Target: the DUF2922 domain-containing protein from Acetobacterium.

Target sequence: MAEFKLAMVFKNAVDKNVSMTIPDVKPTVTQAEAVALMDTILTTGIFTPNNIAMVSKVDCKMVETTTSDFYNVP

Starting minibinder: SNKVRKEIKRAAKEAKKLFKTIEEKLKGAKGAKGFLKHIKDALKKVKRAVKIAKKGKMLKKVARFLNPSVKVLNMIIAMLN

Predicted structure:
């Protein structure tokens, strides 16, 4: 079973990278939707991790994780 | 009225607290447990505060937080399984 997350990286006002990741996203999330979210987060300014404003986008990845169960206690 | 202003301030405070929790979950490596519930709870409180604010003249500071919060939360919810 595959699980997807949206891994976003922003640059903050002190020139450091800040990662924000949305867990359990639909595999159908598009590049346009992901970039629009990042732009809206920047434009609205409502997220300020570590109390420092984010100022630009750095990276956006859809991350797929697949887990295989080889043994479980019944 | 003072009753409406008090209700909006309380709802905004609760929404800000839940929103800060969401910010921390997005920032941290800790898993998604309860994430959907937290984001839905925050959206519900923010939407309630917006409805009350629209009926009367509200503090611009509160509206400045509430309206963008609804937009961002809706976008995130649309992405979730």
């Amino acid at each position: 079973m595959a699980e997807f997350k949206l891994a976003m990286v922003f640059k903050n006002a002190v020139d450091k990278n800040v990662s924000m990741t949305i867990p359990d996203v639909k595999p159908t999330v598009t590049q346009a939707e992901a970039v629009a979210l990042m732009d809206t987060i920047l434009t609205t300014g409502i997220f300020t991790p570590n109390n420092i404003a984010m100022v630009s986008k750095v990276d956006c990845k859809m991350v797929e994780t697949t887990t295989s169960d080889f043994y479980n206690v019944p | 009225s003072n009753k409406v202003r008090k209700e909006i301030k309380r709802a905004a405070k609760e929404a800000k607290k839940l929103f800060k929790t969401i910010e921390e979950k997005l920032k941290g490596a800790k898993g998604a447990k309860g994430f959907l519930k937290h984001i839905k709870d925050a959206l519900k409180k923010v939407k309630r505060a917006v409805k009350i604010a629209k009926k009367g003249k509200m503090l611009k500071k509160v509206a400045r937080f509430l309206n963008p919060s609804v937009k961002v939360l809706n976008m995130i919810i649309a992405m979730l399984n």

All structures were computed, and every effect on binding is a prediction from the modelled interface rather than a measurement.

## Design 1

E23Y+L26R+A78L was classified as strongly affinity-reducing in the prediction. In the binder's first helix, Leu26 had rested against target Met20, Ile22 and Phe47, whereas Arg26 found no stable partner. Tyr23 touched target Val18, Phe47 and Pro49 but lost the hydrogen bond from Glu23 to the Thr48 backbone. Putting a charge against a hydrophobic patch may have been costly. The starting design remained the template.

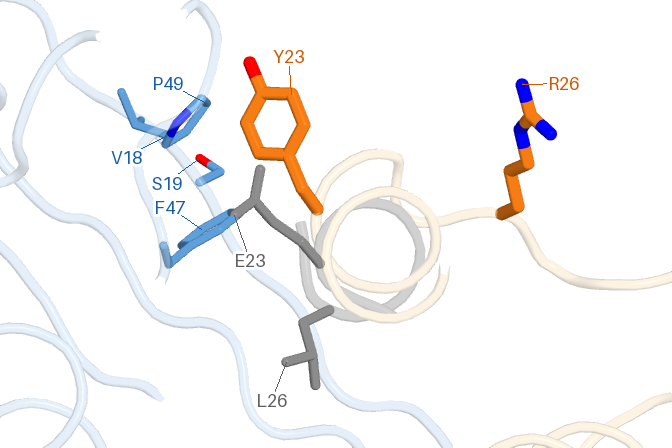
E23Y and L26R near target Val18, Phe47 and Pro49, with the old binder overlaid on the new pose (old side chains gray, new ones orange, target residues blue). Only one of the repeated predictions is pictured each time, with dashes for its possible hydrogen bonds; the text goes by what most predictions agree on, which may be fewer bonds.

## Design 2

For K27A+M79L, predicted affinity was similar to the template's. Ala27, in a binder loop, gave up contact with target Pro49 and a hydrogen bond to Asn50. In the third helix, the shorter Leu79 kept target Val29 and Glu33 but no longer reached Leu6 or Leu37. The lost contacts seemed dispensable, and the template was unchanged.

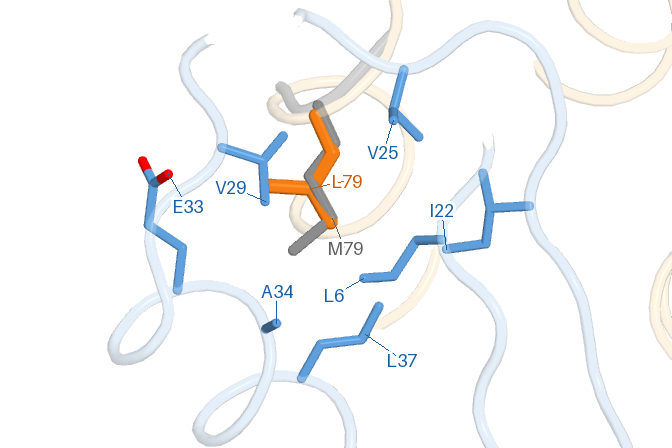
M79L among target Leu6, Val29, Glu33 and Leu37.

## Design 3

V72K+L80D appeared to impair predicted binding severely. The complex could not be modelled with confidence. Binder Val72 had sat against target Ile46 and Phe47, where a lysine would probably be stripped of water without finding a counter-charge. Leu80 had only grazed the target, but its replacement could also have contributed. Neither mutation was kept.

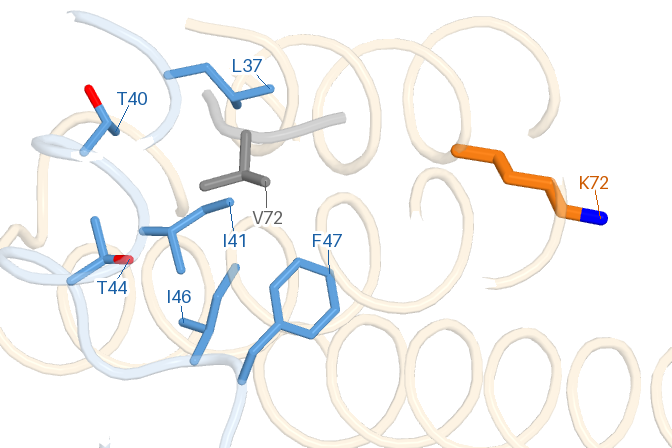
V72K laid onto the earlier pose, near target Ile46 and Phe47.

## Design 4

The E23H+M79L interface was predicted to bind worse, and the variant was dropped. His23 touched target Met20, Phe47 and Pro49 without bonding to Thr48, and binder Lys27 lost its contacts. Leu79 behaved as in design 2, where it had been tolerated, so His23 was the likelier cause.

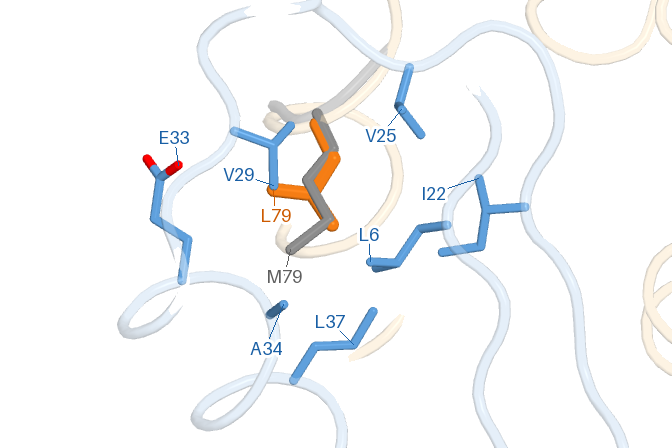
M79L beside target Leu6, Val29, Glu33 and Leu37.

## Design 5

Overall, E23K+F35N+A78K was a predicted improvement and became the template. Lys23 made no lasting contact. In the second helix, Asn35 traded the packing of Phe35 on target Pro23 for a hydrogen bond to the Thr21 backbone, while Lys78 kept the backbone bond to target Lys26. The binder also shifted: its Phe19 left target Ile46 and Phe47, and its His38 reached Phe47. The gain may have come from this move toward the second helix, with no single mutation isolated.

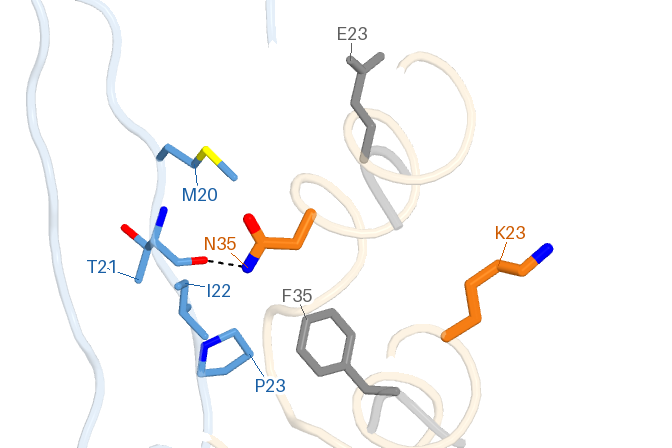
E23K and F35N with target Met20 to Pro23, the old binder overlaid on the new pose.

## Design 6

Binding was computed for F65Y+L73V, and the pair hurt it badly. Binder Phe65 and Leu73, in the third helix, had both touched target Ile46, and neither replacement held that contact. Binder Ala42 lost it too. An added hydroxyl and a shortened side chain probably disrupted the nonpolar cradle around Ile46. The template stood.

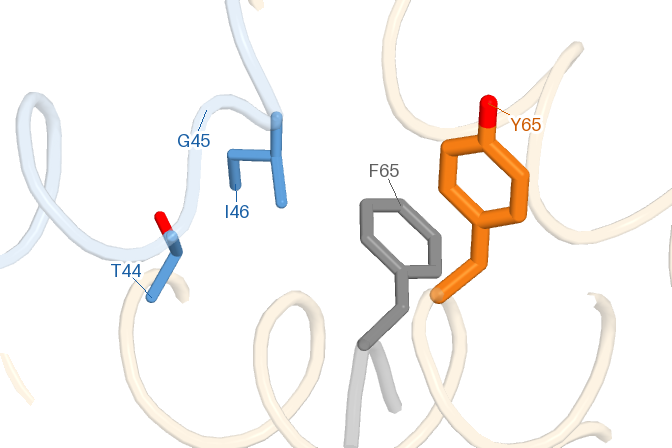
F65Y near target Thr44, Gly45 and Ile46.

## Design 7

I39T+A42R fell in the strongly affinity-reducing class of predictions and was discarded. Thr39 only brushed target Phe47, against which Ile39 had packed. Arg42 kept the contacts with target Ile46 and Phe47 and bonded to the Ile46 backbone, but binder Asn35 and Lys45 lost hydrogen bonds. Added polarity seemed a poor match for these hydrophobic residues.

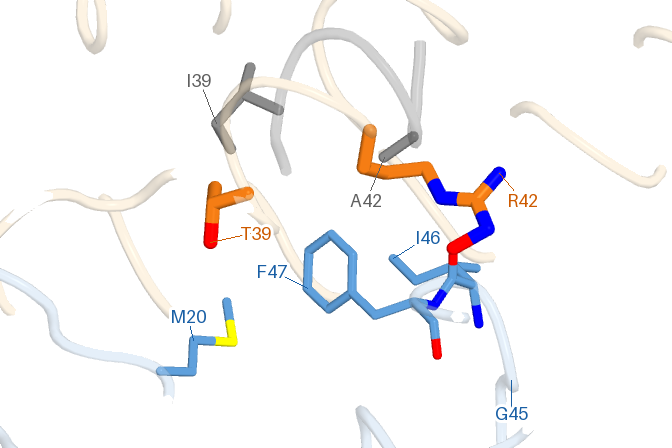
A42R and I39T near target Met20, Ile46 and Phe47.

## Design 8

With I39V+I76A+K78R, predicted affinity was far lower, so the template stayed. Binder Ile76 had packed against target Ile22, Leu37 and Phe47, and alanine was too short to replace it. Val39 likewise drew back from Phe47. Arg78 preserved the backbone bond to target Lys26, suggesting that the lost hydrophobic bulk mattered more.

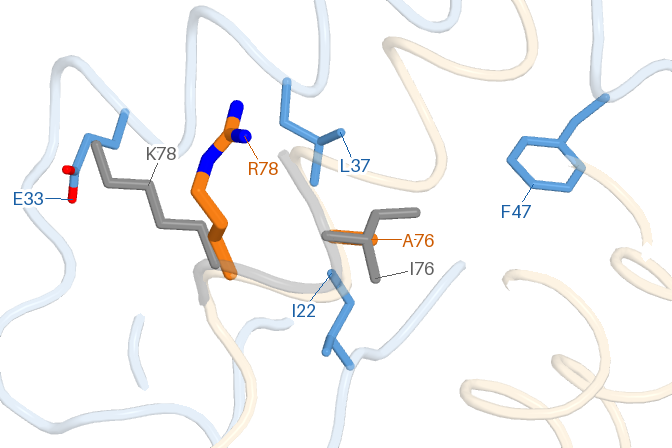
I76A and K78R with target Ile22, Glu33, Leu37 and Phe47.

## Design 9

A42L+P68N appeared to improve predicted binding, and both mutations entered the template. Leu42 met target Ile46 and Phe47 as alanine had, but offered more nonpolar surface. Asn68 kept contact with target Thr44, and replacing proline may have relaxed the third helix. Binder Lys71 also gained contact with target Thr40. Either mutation could have been responsible.

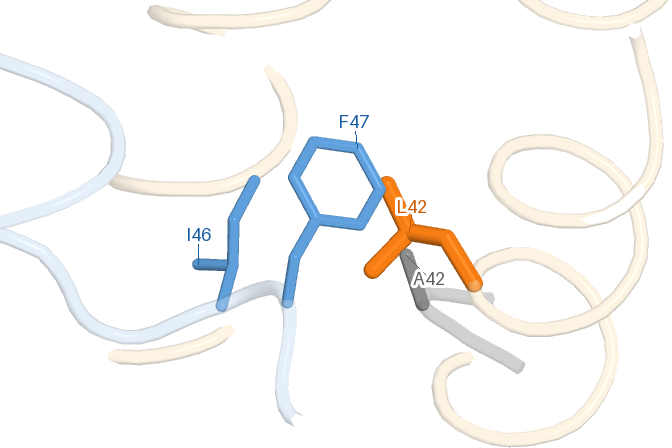
A42L against target Ile46 and Phe47.

## Design 10

In the model, L42Y+K71Q bound worse and was set aside. Tyr42 still touched target Ile46 and Phe47, and Gln71 still touched Thr40. Binder His38 lost Phe47 and Asn35 lost target Pro23, perhaps because the rigid ring displaced the second helix. Removing the lysine's charge could also have mattered.

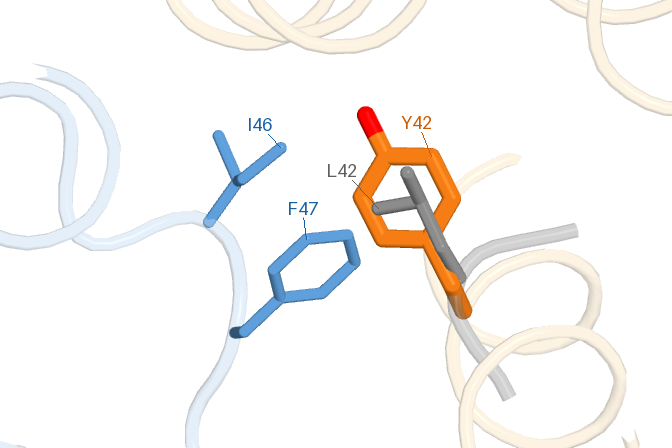
L42Y against target Ile46 and Phe47.

## Design 11

L26I+H38F+N81M amounted to a neutral change in predicted binding and was not adopted. Ile26 stayed on target Pro23. Phe38 kept target Met20 and Phe47 but lost Pro49 and a bond to the Ser19 backbone. At the binder's C-terminus, Met81 retained only the backbone-to-backbone bond with target Asp24, while touching Val25 and Lys26. The lost hydrogen bonds apparently added little, or packing made up for them.

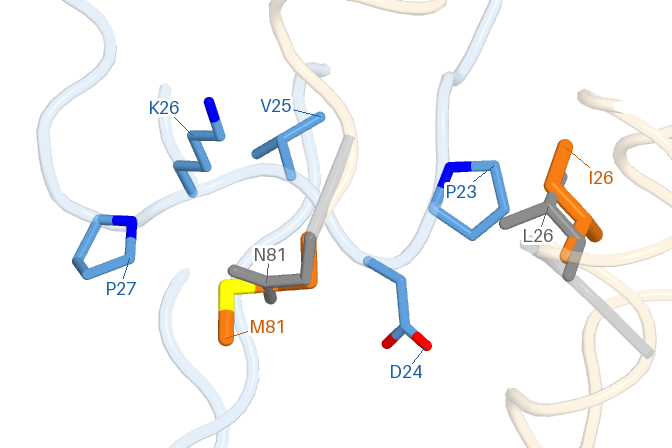
N81M and L26I along target Pro23 to Pro27.

## Design 12

On computed evaluation, I76F+M79W hurt binding greatly and was rejected. Phe76 kept target Ile22 but lost Leu37. Trp79 retained all the methionine's partners and added target Ala34. That extra contact did not rescue the design, and the two large rings may have fitted poorly between the target's strand and helix.

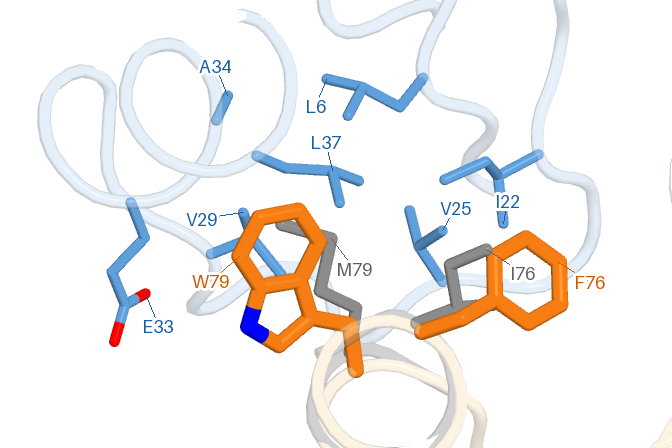
M79W and I76F among target Leu6, Ile22, Ala34 and Leu37.

## Design 13

The prediction classed V72Q+L80E as strongly affinity-reducing, leaving the template in place. As in design 3, no reliable binding pose emerged. Binder Val72 had touched target Ile46, and even an uncharged polar replacement may have been unsuitable there. However, both designs also made binder position 80 acidic, so the two effects could not be separated.

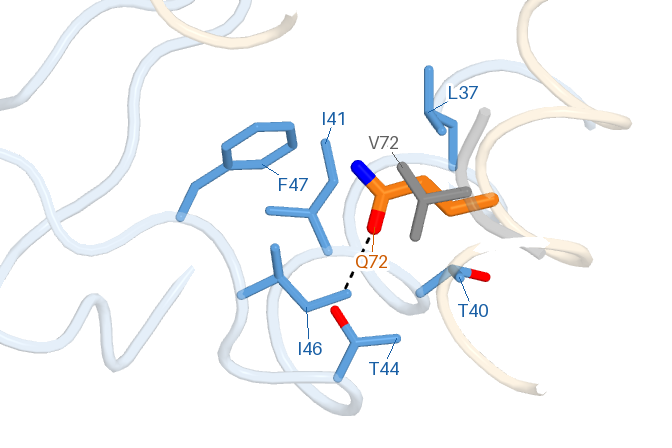
V72Q near target Thr40, Ile41, Ile46 and Phe47.

## Design 14

For N35F+M79L, predicted affinity was higher, and this became the template. Asn35 had touched target Thr21 and Pro23, while the restored phenylalanine lay along the whole stretch from Met20 to Pro23. Binder Ile76 also regained target Phe47. Leu79 again gave up Leu6 and Leu37, so broader aromatic packing was the more plausible source of the gain, though it was not tested alone.

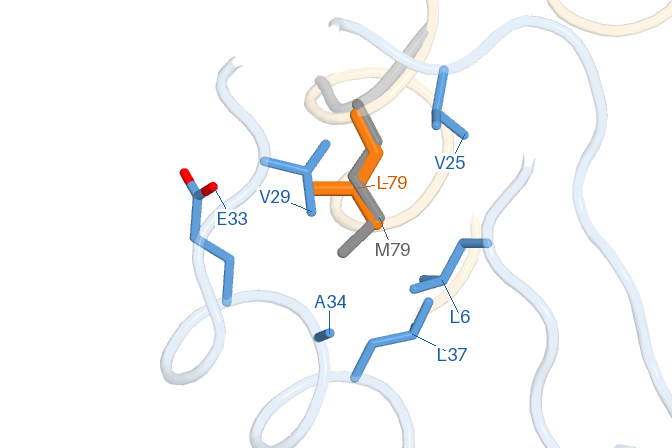
M79L near target Leu6, Val29, Glu33 and Leu37.

## Design 15

F35L+F65L appeared to leave predicted binding about the same and was not carried forward. Leu35 held only target Ile22, and Leu65 hardly reached Ile46. Binder Ile39 and Val72 picked up target Phe47, which may have offset the smaller side chains.

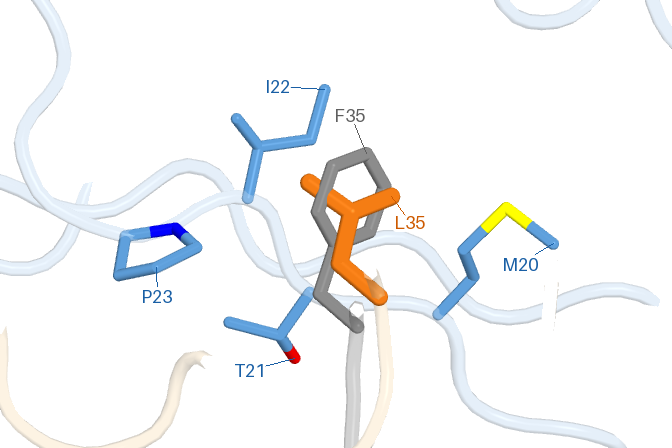
F35L beside target Met20 to Pro23.

## Design 16

The V72F+K78M+N81G interface was expected to bind worse, and the template was retained. Phe72 reached target Met20, Leu37 and Ile41, but binder Leu42 and Ile76 both lost Phe47, suggesting that the ring crowded its neighbours. Met78 kept its backbone bond to target Lys26, while Gly81 kept only the backbone bond to Asp24. Those changes may have shared the cost.

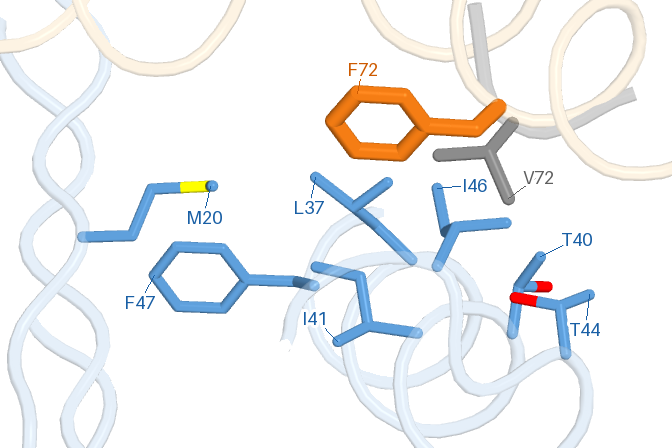
V72F among target Met20, Leu37, Ile41, Ile46 and Phe47.

## Design 17

In sum, A15L+N81Q was predicted to be neutral, and the template did not change. Binder position 15 stayed clear of the target. Gln81 lost the asparagine's additional hydrogen bonds but kept the backbone bond to target Asp24 and touched Val25 and Lys26, much as Met81 had.

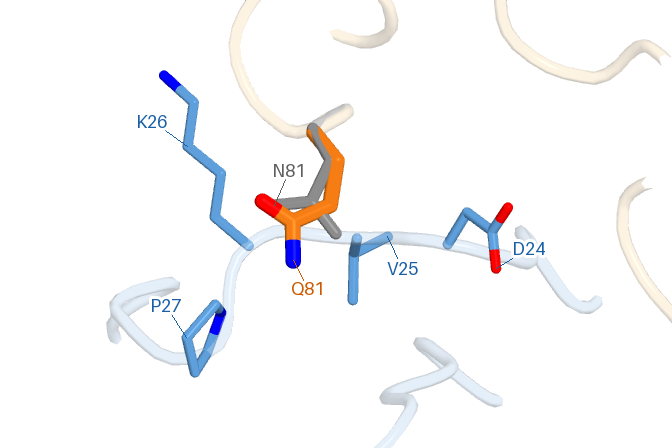
N81Q beside target Asp24, Val25 and Lys26.

## Design 18

When modelled, L26A+K30Q+G31N neither helped nor hurt binding and was not kept. Ala26 largely withdrew from target Pro23, but binder Ala29 and Ala32 took up contact with it. The loop residues at binder positions 30 and 31 only skimmed the target before and after, consistent with a forgiving edge of the interface.

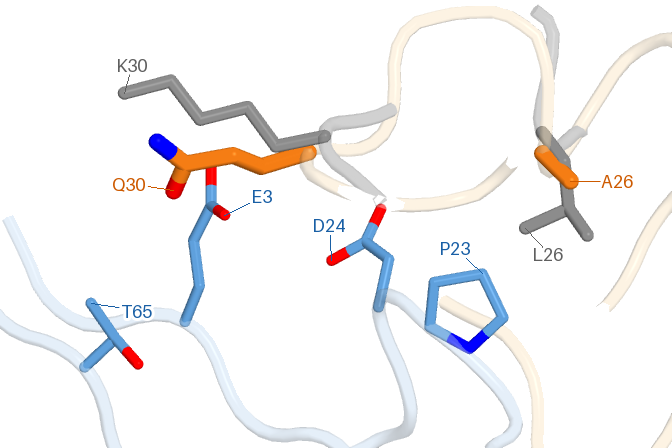
K30Q and L26A near target Glu3, Pro23, Asp24 and Thr65.

## What the predictions favor

Design 14 was the best overall and was predicted to bind far better than the start, with a confidently modelled interface. It carried E23K+A42L+P68N+A78K+M79L.

Final sequence: SNKVRKEIKRAAKEAKKLFKTIKEKLKGAKGAKGFLKHIKDLLKKVKRAVKIAKKGKMLKKVARFLNNSVKVLNMIIKLLN

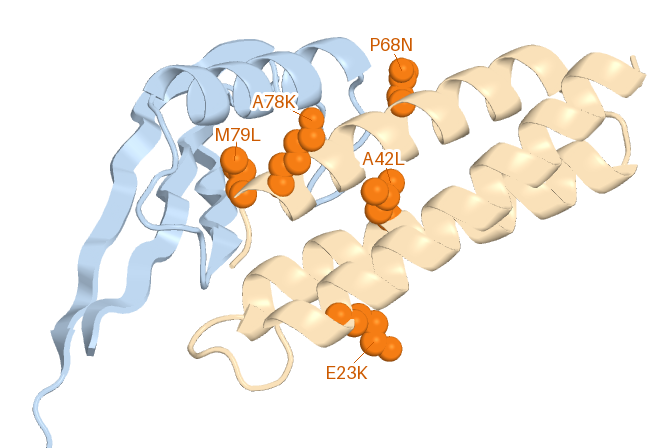
The final complex, with the target pale blue, the binder pale orange and side chains that differ from the start as orange spheres.

The predictions favored well-fitted hydrophobic side chains on the binder's second and third helices. Binder Leu42, Phe65 and Val72 surrounded target Ile46, while His38, Leu42 and Ile76 met Phe47. Binder Ile76, Met75 and Leu79 covered the target helix from Glu33 to Thr40. Phenylalanine suited binder position 35 along target Met20 to Pro23, though leucine was tolerated.

Polar contacts lined the rim, with binder Lys45 bonding to target Thr48 and the backbones of binder residues 78, 79 and 81 bonding to target Lys26 or Asp24. Binder position 81 accepted asparagine, glutamine or methionine, and position 79 methionine or leucine.

Because mutations came in groups, the cautions are inferences. The predictions disfavored polar residues at binder positions 39, 42 and 72, acidic ones at 80, tyrosine at 65, smaller side chains at 39, 73 and 76, and large rings at 42, 72, 76 and 79. Medium-sized aliphatic residues that filled the site without crowding it fared best.